# A nanobody against a Myxococcales DUF2750 protein

The starting design is a nanobody that sits on a mostly helical patch of a DUF2750 domain-containing protein from a Myxococcales bacterium. All structures and binding effects here are computed, not measured.

Target: MHPDKFRNILAFDAPGRYDYFVRKVCDFEAIWGLYKEGWATGMTEHQASAIPVWPEREFAACCATGEWDGFTPKAIALHDFLDSWLPGATAEGRAFAIFPTPSEKAVTVESDRLLSDLRSEMASYT

Starting nanobody: DVQLVESGGGLVQPGGSLRLSCAASESISGVRKMAWYRQGPGEQRELVAVILRKGTTFYADSVKGRFTISRDNAKNMVYLLMSNLRPEDTAVYYCNRSIRAPWGQGTQVTVSS

Computed backbone of the complex, before any changes:
Amino acid sequence: MHPDKFRNILAFDAPGRYDYFVRKVCDFEAIWGLYKEGWATGMTEHQASAIPVWPEREFAACCATGEWDGFTPKAIALHDFLDSWLPGATAEGRAFAIFPTPSEKAVTVESDRLLSDLRSEMASYT
Amino acid sequence: DVQLVESGGGLVQPGGSLRLSCAASESISGVRKMAWYRQGPGEQRELVAVILRKGTTFYADSVKGRFTISRDNAKNMVYLLMSNLRPEDTAVYYCNRSIRAPWGQGTQVTVSS
């Protein structure tokens, strides 16, 4: 990834990173999480569990610090995300933290909103 | 521009199956999205199914579990396998890469007892 791209995208605010995530996940057909004997999770301000996810490996890798030290980026095929992860998170009452950075918190979103936005991106044409 | 030719439609009884084909005049291997749409009598064209470049699929709720979209990039083909067909599936079916792209003639599917 070009260093200027990396810096410019990381400078987006949380809503901008959410929009970038939706577009790029559909383009790459892959989602990135952090993995170490299990997938990384975090807590929202409201004590709810959230799974952090990223659009590209490098963005996940730069967050493998602190509480996630020693975690490594691991890809999830978009097909598996839609069919297994989103329903599973709903069943377990878990949300997703979309594209956190080392310095900024993510948009936190429930599975049904995220699924709706991904479906809209897949169906849209520009 | 890329021309798309739909085929495989016909008359079928309820509960039957058909396989629609979409032949592209140019390579589709780099095309991010391919989709099937349909337009019933007096209705607007509606999205039926989408397949992305690496094979991720999406289906309208009305056809999920009954229809399967696939693509063969080597043959420049997109397919729609339709099973358990119902009268409400009667429509002209179109494939396209973008709603802004020119539409082909489509292929008629008629489901009638």

Numbering runs sequentially along each chain, without an antibody scheme. The nanobody's CDR2 wraps around target E29, hydrogen bonding through the backbone from R53 to T56, while L52 and F58 lie against target M122. In CDR1, R32 forms a salt bridge with target E121, and K33 hydrogen bonds to the target backbone nearby. Each step modifies the template, meaning the best design so far, and all substitutions are in the nanobody.

## Step 1: positions 31, 54 and 58

Consider V to I at position 31, K to L at 54 and F to D at 58, which together are predicted to improve binding. D58 keeps the phenylalanine's contacts with target R119 and M122 and adds a salt bridge to R119, while the unfavorable approach of nanobody K64 to that arginine disappears. L54 still holds target E29 but loses a hydrogen bond to F28, and position 31 has no steady contact either way. The new charge pairing is a plausible cause, though it is not isolated. All three substitutions enter the template.

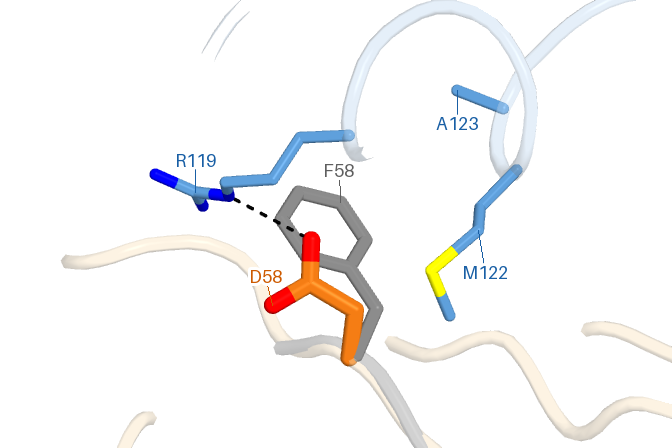
F to D at position 58 beside target R119, M122 and A123, with the old side chain gray, the new one orange and target residues blue. In every panel, a dashed line is a polar contact in that particular model; some don't hold up in repeat predictions, and the text doesn't count them.

## Step 2: positions 32, 33 and 52

Note on R to Q at position 32, K to Q at 33 and L to N at 52: predicted binding drops sharply. No reliable complex emerges, so only the old contacts can guide us. In the template, R32 pairs with target D27, K33 bonds to the backbone of E121 and S124, and L52 touches C26, E29 and M122. Removing two positive charges and a hydrophobic side chain could hurt in several ways.

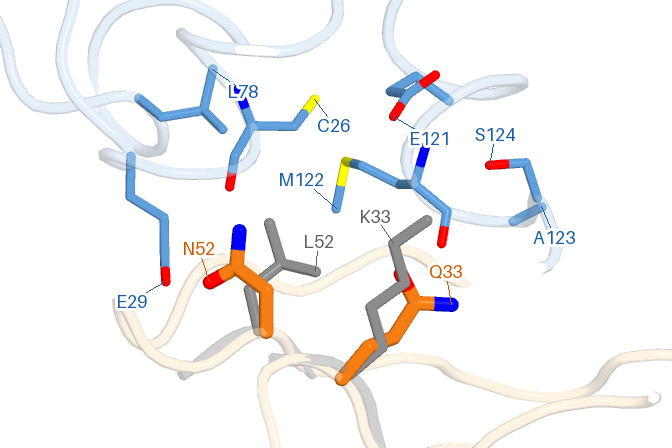
K to Q at position 33 and L to N at 52, laid onto the template pose near target E29, E121, M122 and S124.

## Step 3: position 97

When R to G at position 97 is applied, predicted binding should weaken greatly. This CDR3 arginine has no steady target contact, so the contacts do not explain why the pose becomes uncertain. Glycine may loosen the base of the loop.

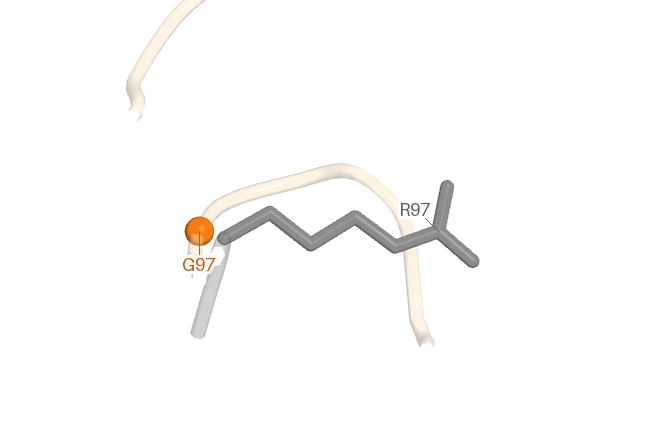
R to G at position 97 on the template pose, with no target residue close enough to draw.

## Step 4: positions 32 and 57

Consider R to A at position 32 with T to W at 57, a pair predicted to bind far worse. Alanine cannot maintain the salt bridge to target D27, and tryptophan adds bulk where threonine only grazes target M122. Either could account for the lack of a dependable pose.

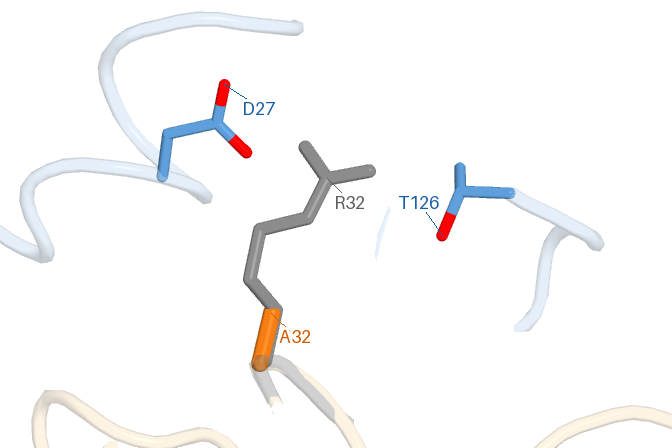
R to A at position 32, overlaid on the template pose beside target D27 and T126.

## Step 5: position 33

Note on K to R at position 33: computed binding falls steeply, with no convincing pose. The charge is preserved, so geometry probably matters. Lysine's compact amino group reaches the backbone of target E121 and S124, where a broad, flat guanidinium may not fit.

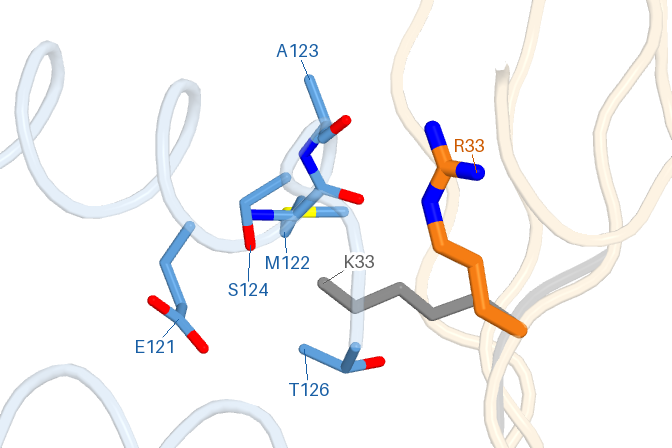
K to R at position 33, laid onto the template pose near target E121, M122 and S124.

## Step 6: position 32

When R to E at position 32 is applied, the modelled interaction should become much weaker. The nanobody no longer docks reliably. An acid replaces the salt bridge partner of target D27, so attraction presumably turns into repulsion.

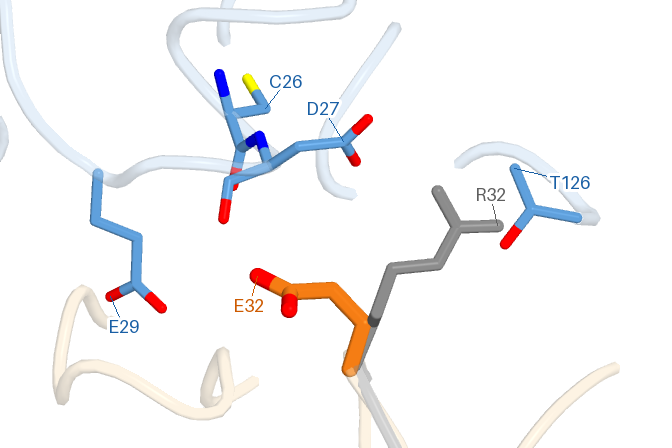
R to E at position 32 on the template pose, near target D27 and E29.

## Step 7: position 50

Consider V to L at position 50, which tends to improve predicted binding. Valine touches target M122, whereas the longer leucine reaches both M122 and A123. Nanobody L47 gives up its contact with A123, and K33 lets go of E121 and M122, but better coverage of this nonpolar patch seems to outweigh those losses. L50 joins the template.

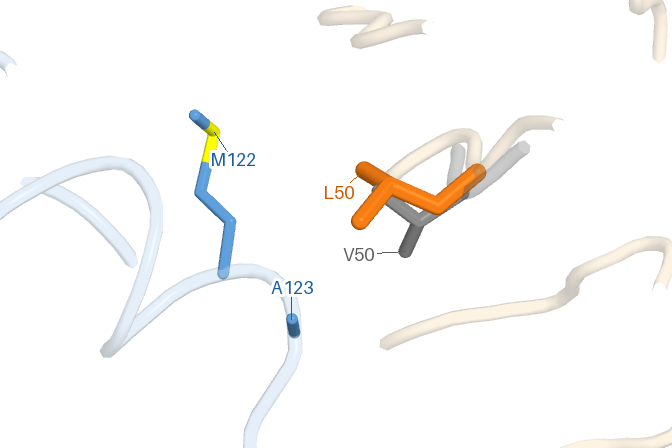
V to L at position 50 against target M122 and A123.

## Step 8: positions 52, 54 and 56

Note on L to F at position 52, L to K at 54 and T to N at 56: expected binding goes far down, and the pose is unresolved. All three original residues contact target E29, with L52 also against M122 and T56 against L78. The starting design accommodates K54, so suspicion falls more on the other two.

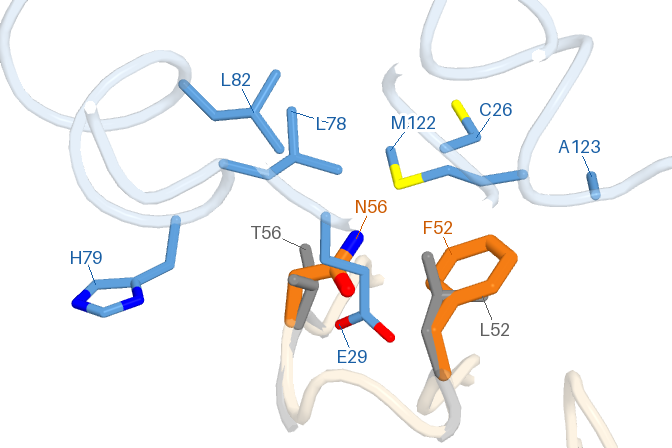
L to F at position 52 and T to N at 56, placed on the template pose near target E29, L78 and M122.

## Step 9: positions 50, 53 and 55

When L to R at position 50, R to K at 53 and G to N at 55 are applied, predicted binding should weaken severely. No trustworthy complex forms. Positions 53 and 55 hold target E29 through their backbone, which the new residues could in principle still do. A long, charged side chain against target M122 and A123 is the likelier problem, though it is not tested alone.

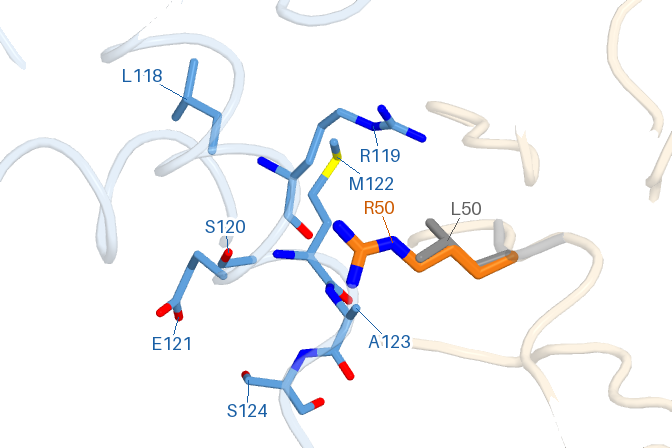
L to R at position 50, overlaid on the template pose near target R119, M122 and A123.

## Step 10: positions 32 and 98

Consider R to N at position 32 with S to M at 98, which greatly worsens computed binding and leaves the placement uncertain. In this template R32 bridges target D27 and E121, a job that short, neutral asparagine cannot do. Methionine may also crowd target Y125, where the small serine rests.

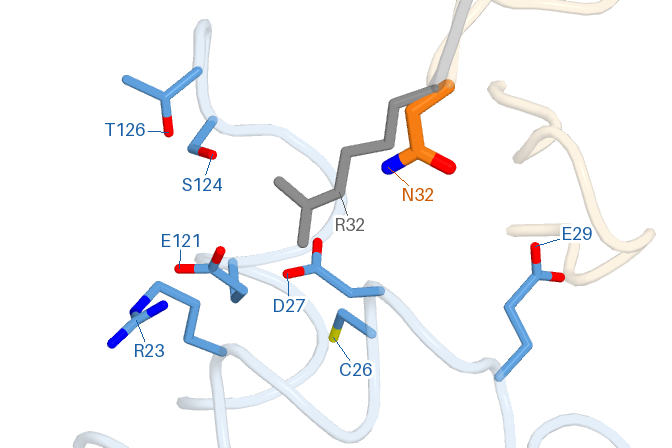
R to N at position 32 on the template pose, near target D27 and E121.

## Step 11: position 97

Note on R to G at position 97, now with L50 present: predicted binding again collapses. The arginine still has no steady hold on the target, so the loss of a credible pose may reflect a role within the nanobody.

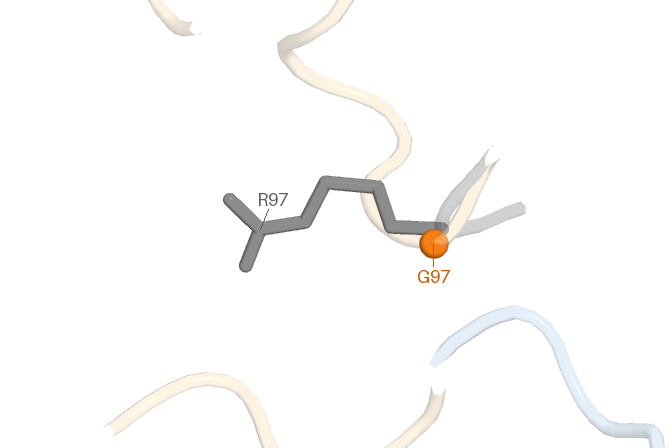
R to G at position 97, laid onto the template pose with no target residue in drawing range.

## Step 12: position 54

When L to S at position 54 is applied, predicted binding should stay about the same. Serine preserves the backbone bond and close contact with target E29 and adds a hydrogen bond to it, while nanobody R53 gains a salt bridge to target D27. These bring no net benefit, perhaps because polar groups must shed water to pair. The template keeps L54.

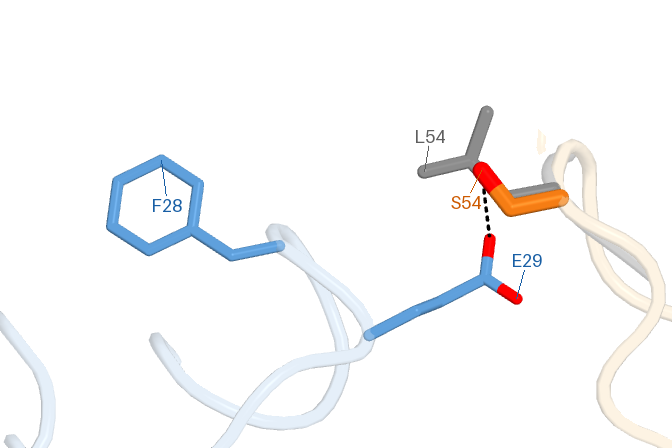
L to S at position 54 beside target F28 and E29.

## Step 13: positions 52 and 54

Consider L to Y at position 52 with L to F at 54, together predicted to bind far more poorly. Both leucines lie against target E29, and L52 also meets M122. Aromatic rings may be too bulky here, but with no settled pose the two effects cannot be separated.

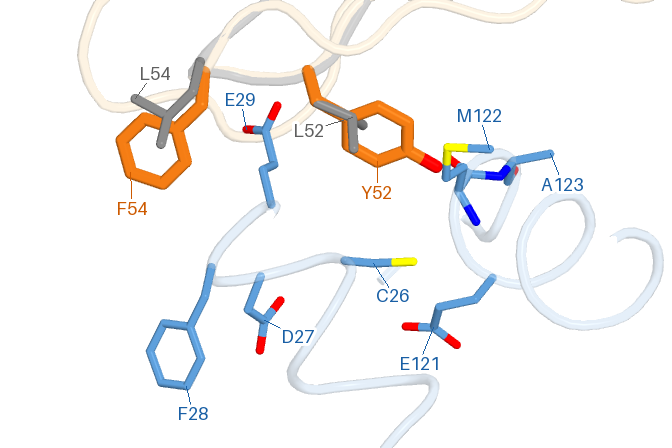
L to Y at position 52 and L to F at 54, set on the template pose near target F28, E29 and M122.

## Step 14: positions 33 and 58

Note on K to R at position 33 with D to E at 58: modelled binding drops heavily, without a reliable pose. K33 here bonds to the backbone of target A123 and S124, and D58 pairs with R119. Since R33 alone is so damaging in step 5, this says little about glutamate at 58.

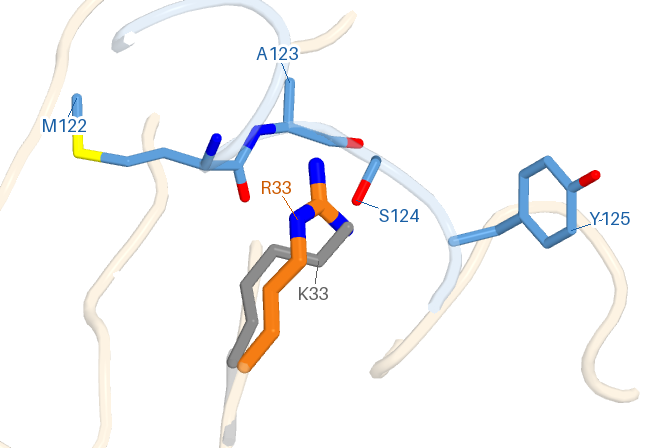
K to R at position 33, overlaid on the template pose beside target A123, S124 and Y125.

## Step 15: positions 52 and 56

When L to F at position 52 and T to N at 56 are applied, expected binding should weaken drastically. The pose again fails to settle, so the loss in step 8 does not require K54. Phenylalanine may crowd target E29 and M122, while asparagine lacks threonine's pairing of a hydroxyl and a methyl, which suits target E29 and L78.

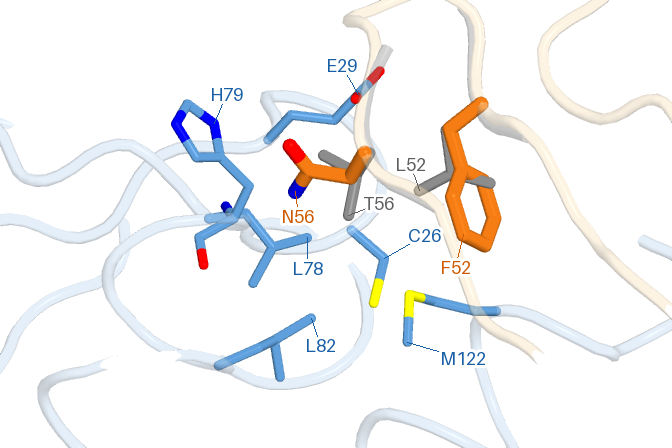
T to N at position 56 and L to F at 52 on the template pose, near target E29, L78 and M122.

## Step 16: positions 52, 54 and 56

Consider L to F at position 52, L to Y at 54 and T to I at 56, which leave predicted binding far worse and the docking uncertain. Isoleucine keeps threonine's branching but has no hydroxyl for target E29. The two new rings could equally be responsible, replacing leucines that sit against that same glutamate.

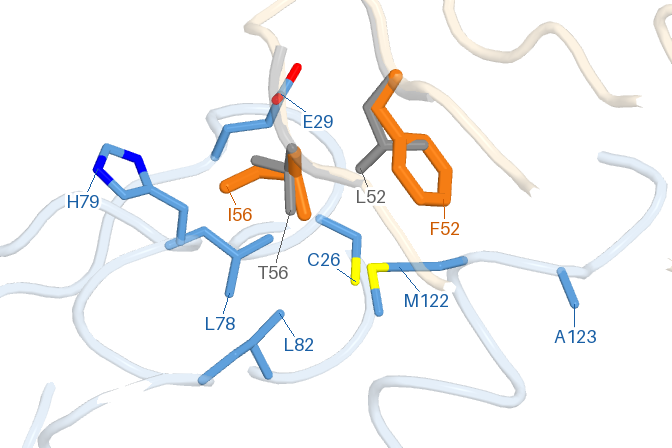
T to I at position 56 and L to F at 52, laid onto the template pose near target E29, L78 and M122.

## Step 17: positions 30 and 55

Note on G to D at positions 30 and 55: predicted binding goes up. Position 30 has no steady target contact before or after, and D55 only brushes target E29, giving up glycine's backbone hydrogen bond. These contacts do not explain the gain, although replacing glycines may steady the loops. Both aspartates enter the template.

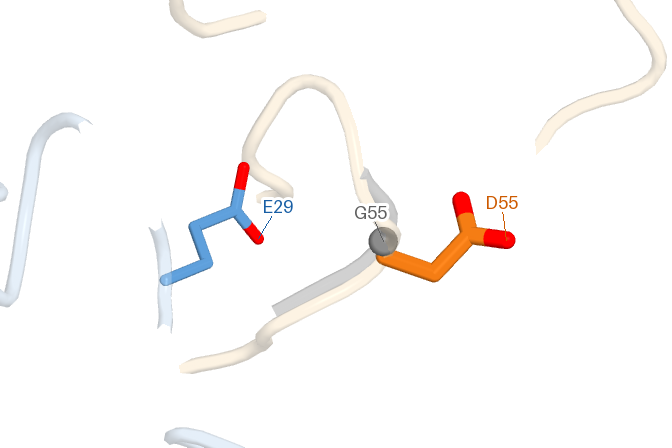
G to D at position 55 next to target E29.

## Step 18: position 97

When R to G at position 97 is applied to this template, computed binding should weaken sharply. R97 now just grazes target Y125, which seems too little to explain why no dependable pose survives. A structural role remains the likelier reading.

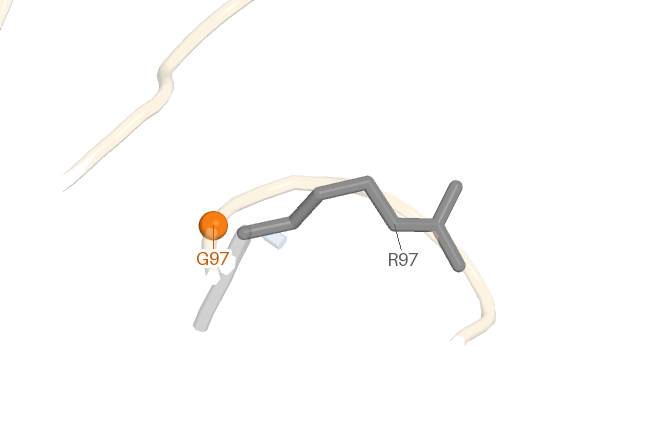
R to G at position 97 on the template pose, with no target residue near enough to show.

## What the target wants

The best design comes from step 17 and carries D30, I31, L50, L54, D55 and D58. Its modelled interface is confident, and it is predicted to bind far better than the start.

Final nanobody: DVQLVESGGGLVQPGGSLRLSCAASESISDIRKMAWYRQGPGEQRELVALILRLDTTDYADSVKGRFTISRDNAKNMVYLLMSNLRPEDTAVYYCNRSIRAPWGQGTQVTVSS

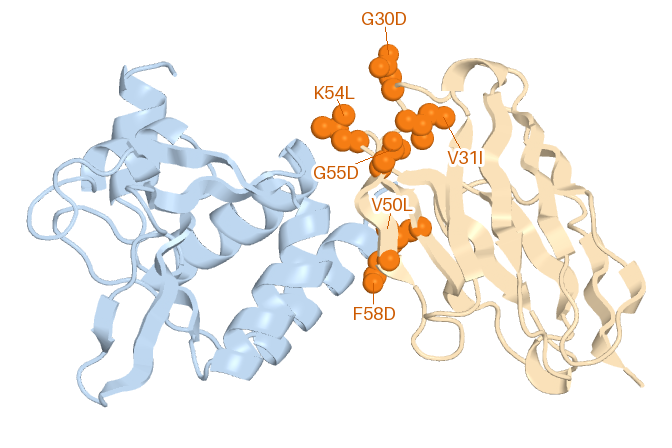
The final complex, with the target pale blue, the nanobody pale orange and side chains that differ from the start as orange spheres.

The predictions favor an aliphatic center flanked by complementary charges. Nanobody L50 and L52 cover target M122, with L47 and L50 on A123. On one side, R32 pairs with target D27, and K33 bonds to the target's C-terminal backbone. On the other, D58 and D61 pair with target R119. CDR2 holds target E29 through the backbone of positions 53, 54 and 56, helped by the T56 hydroxyl, while position 54 accepts leucine or serine about equally.

The clearest things to avoid, by these predictions, are an acid at 32, arginine at 33 and glycine at 97, despite that last position's minimal contact. Neutral residues at 32, arginine at 50 and any tested replacement of L52 or T56 also fare badly, but only in combinations, so those warnings are less certain.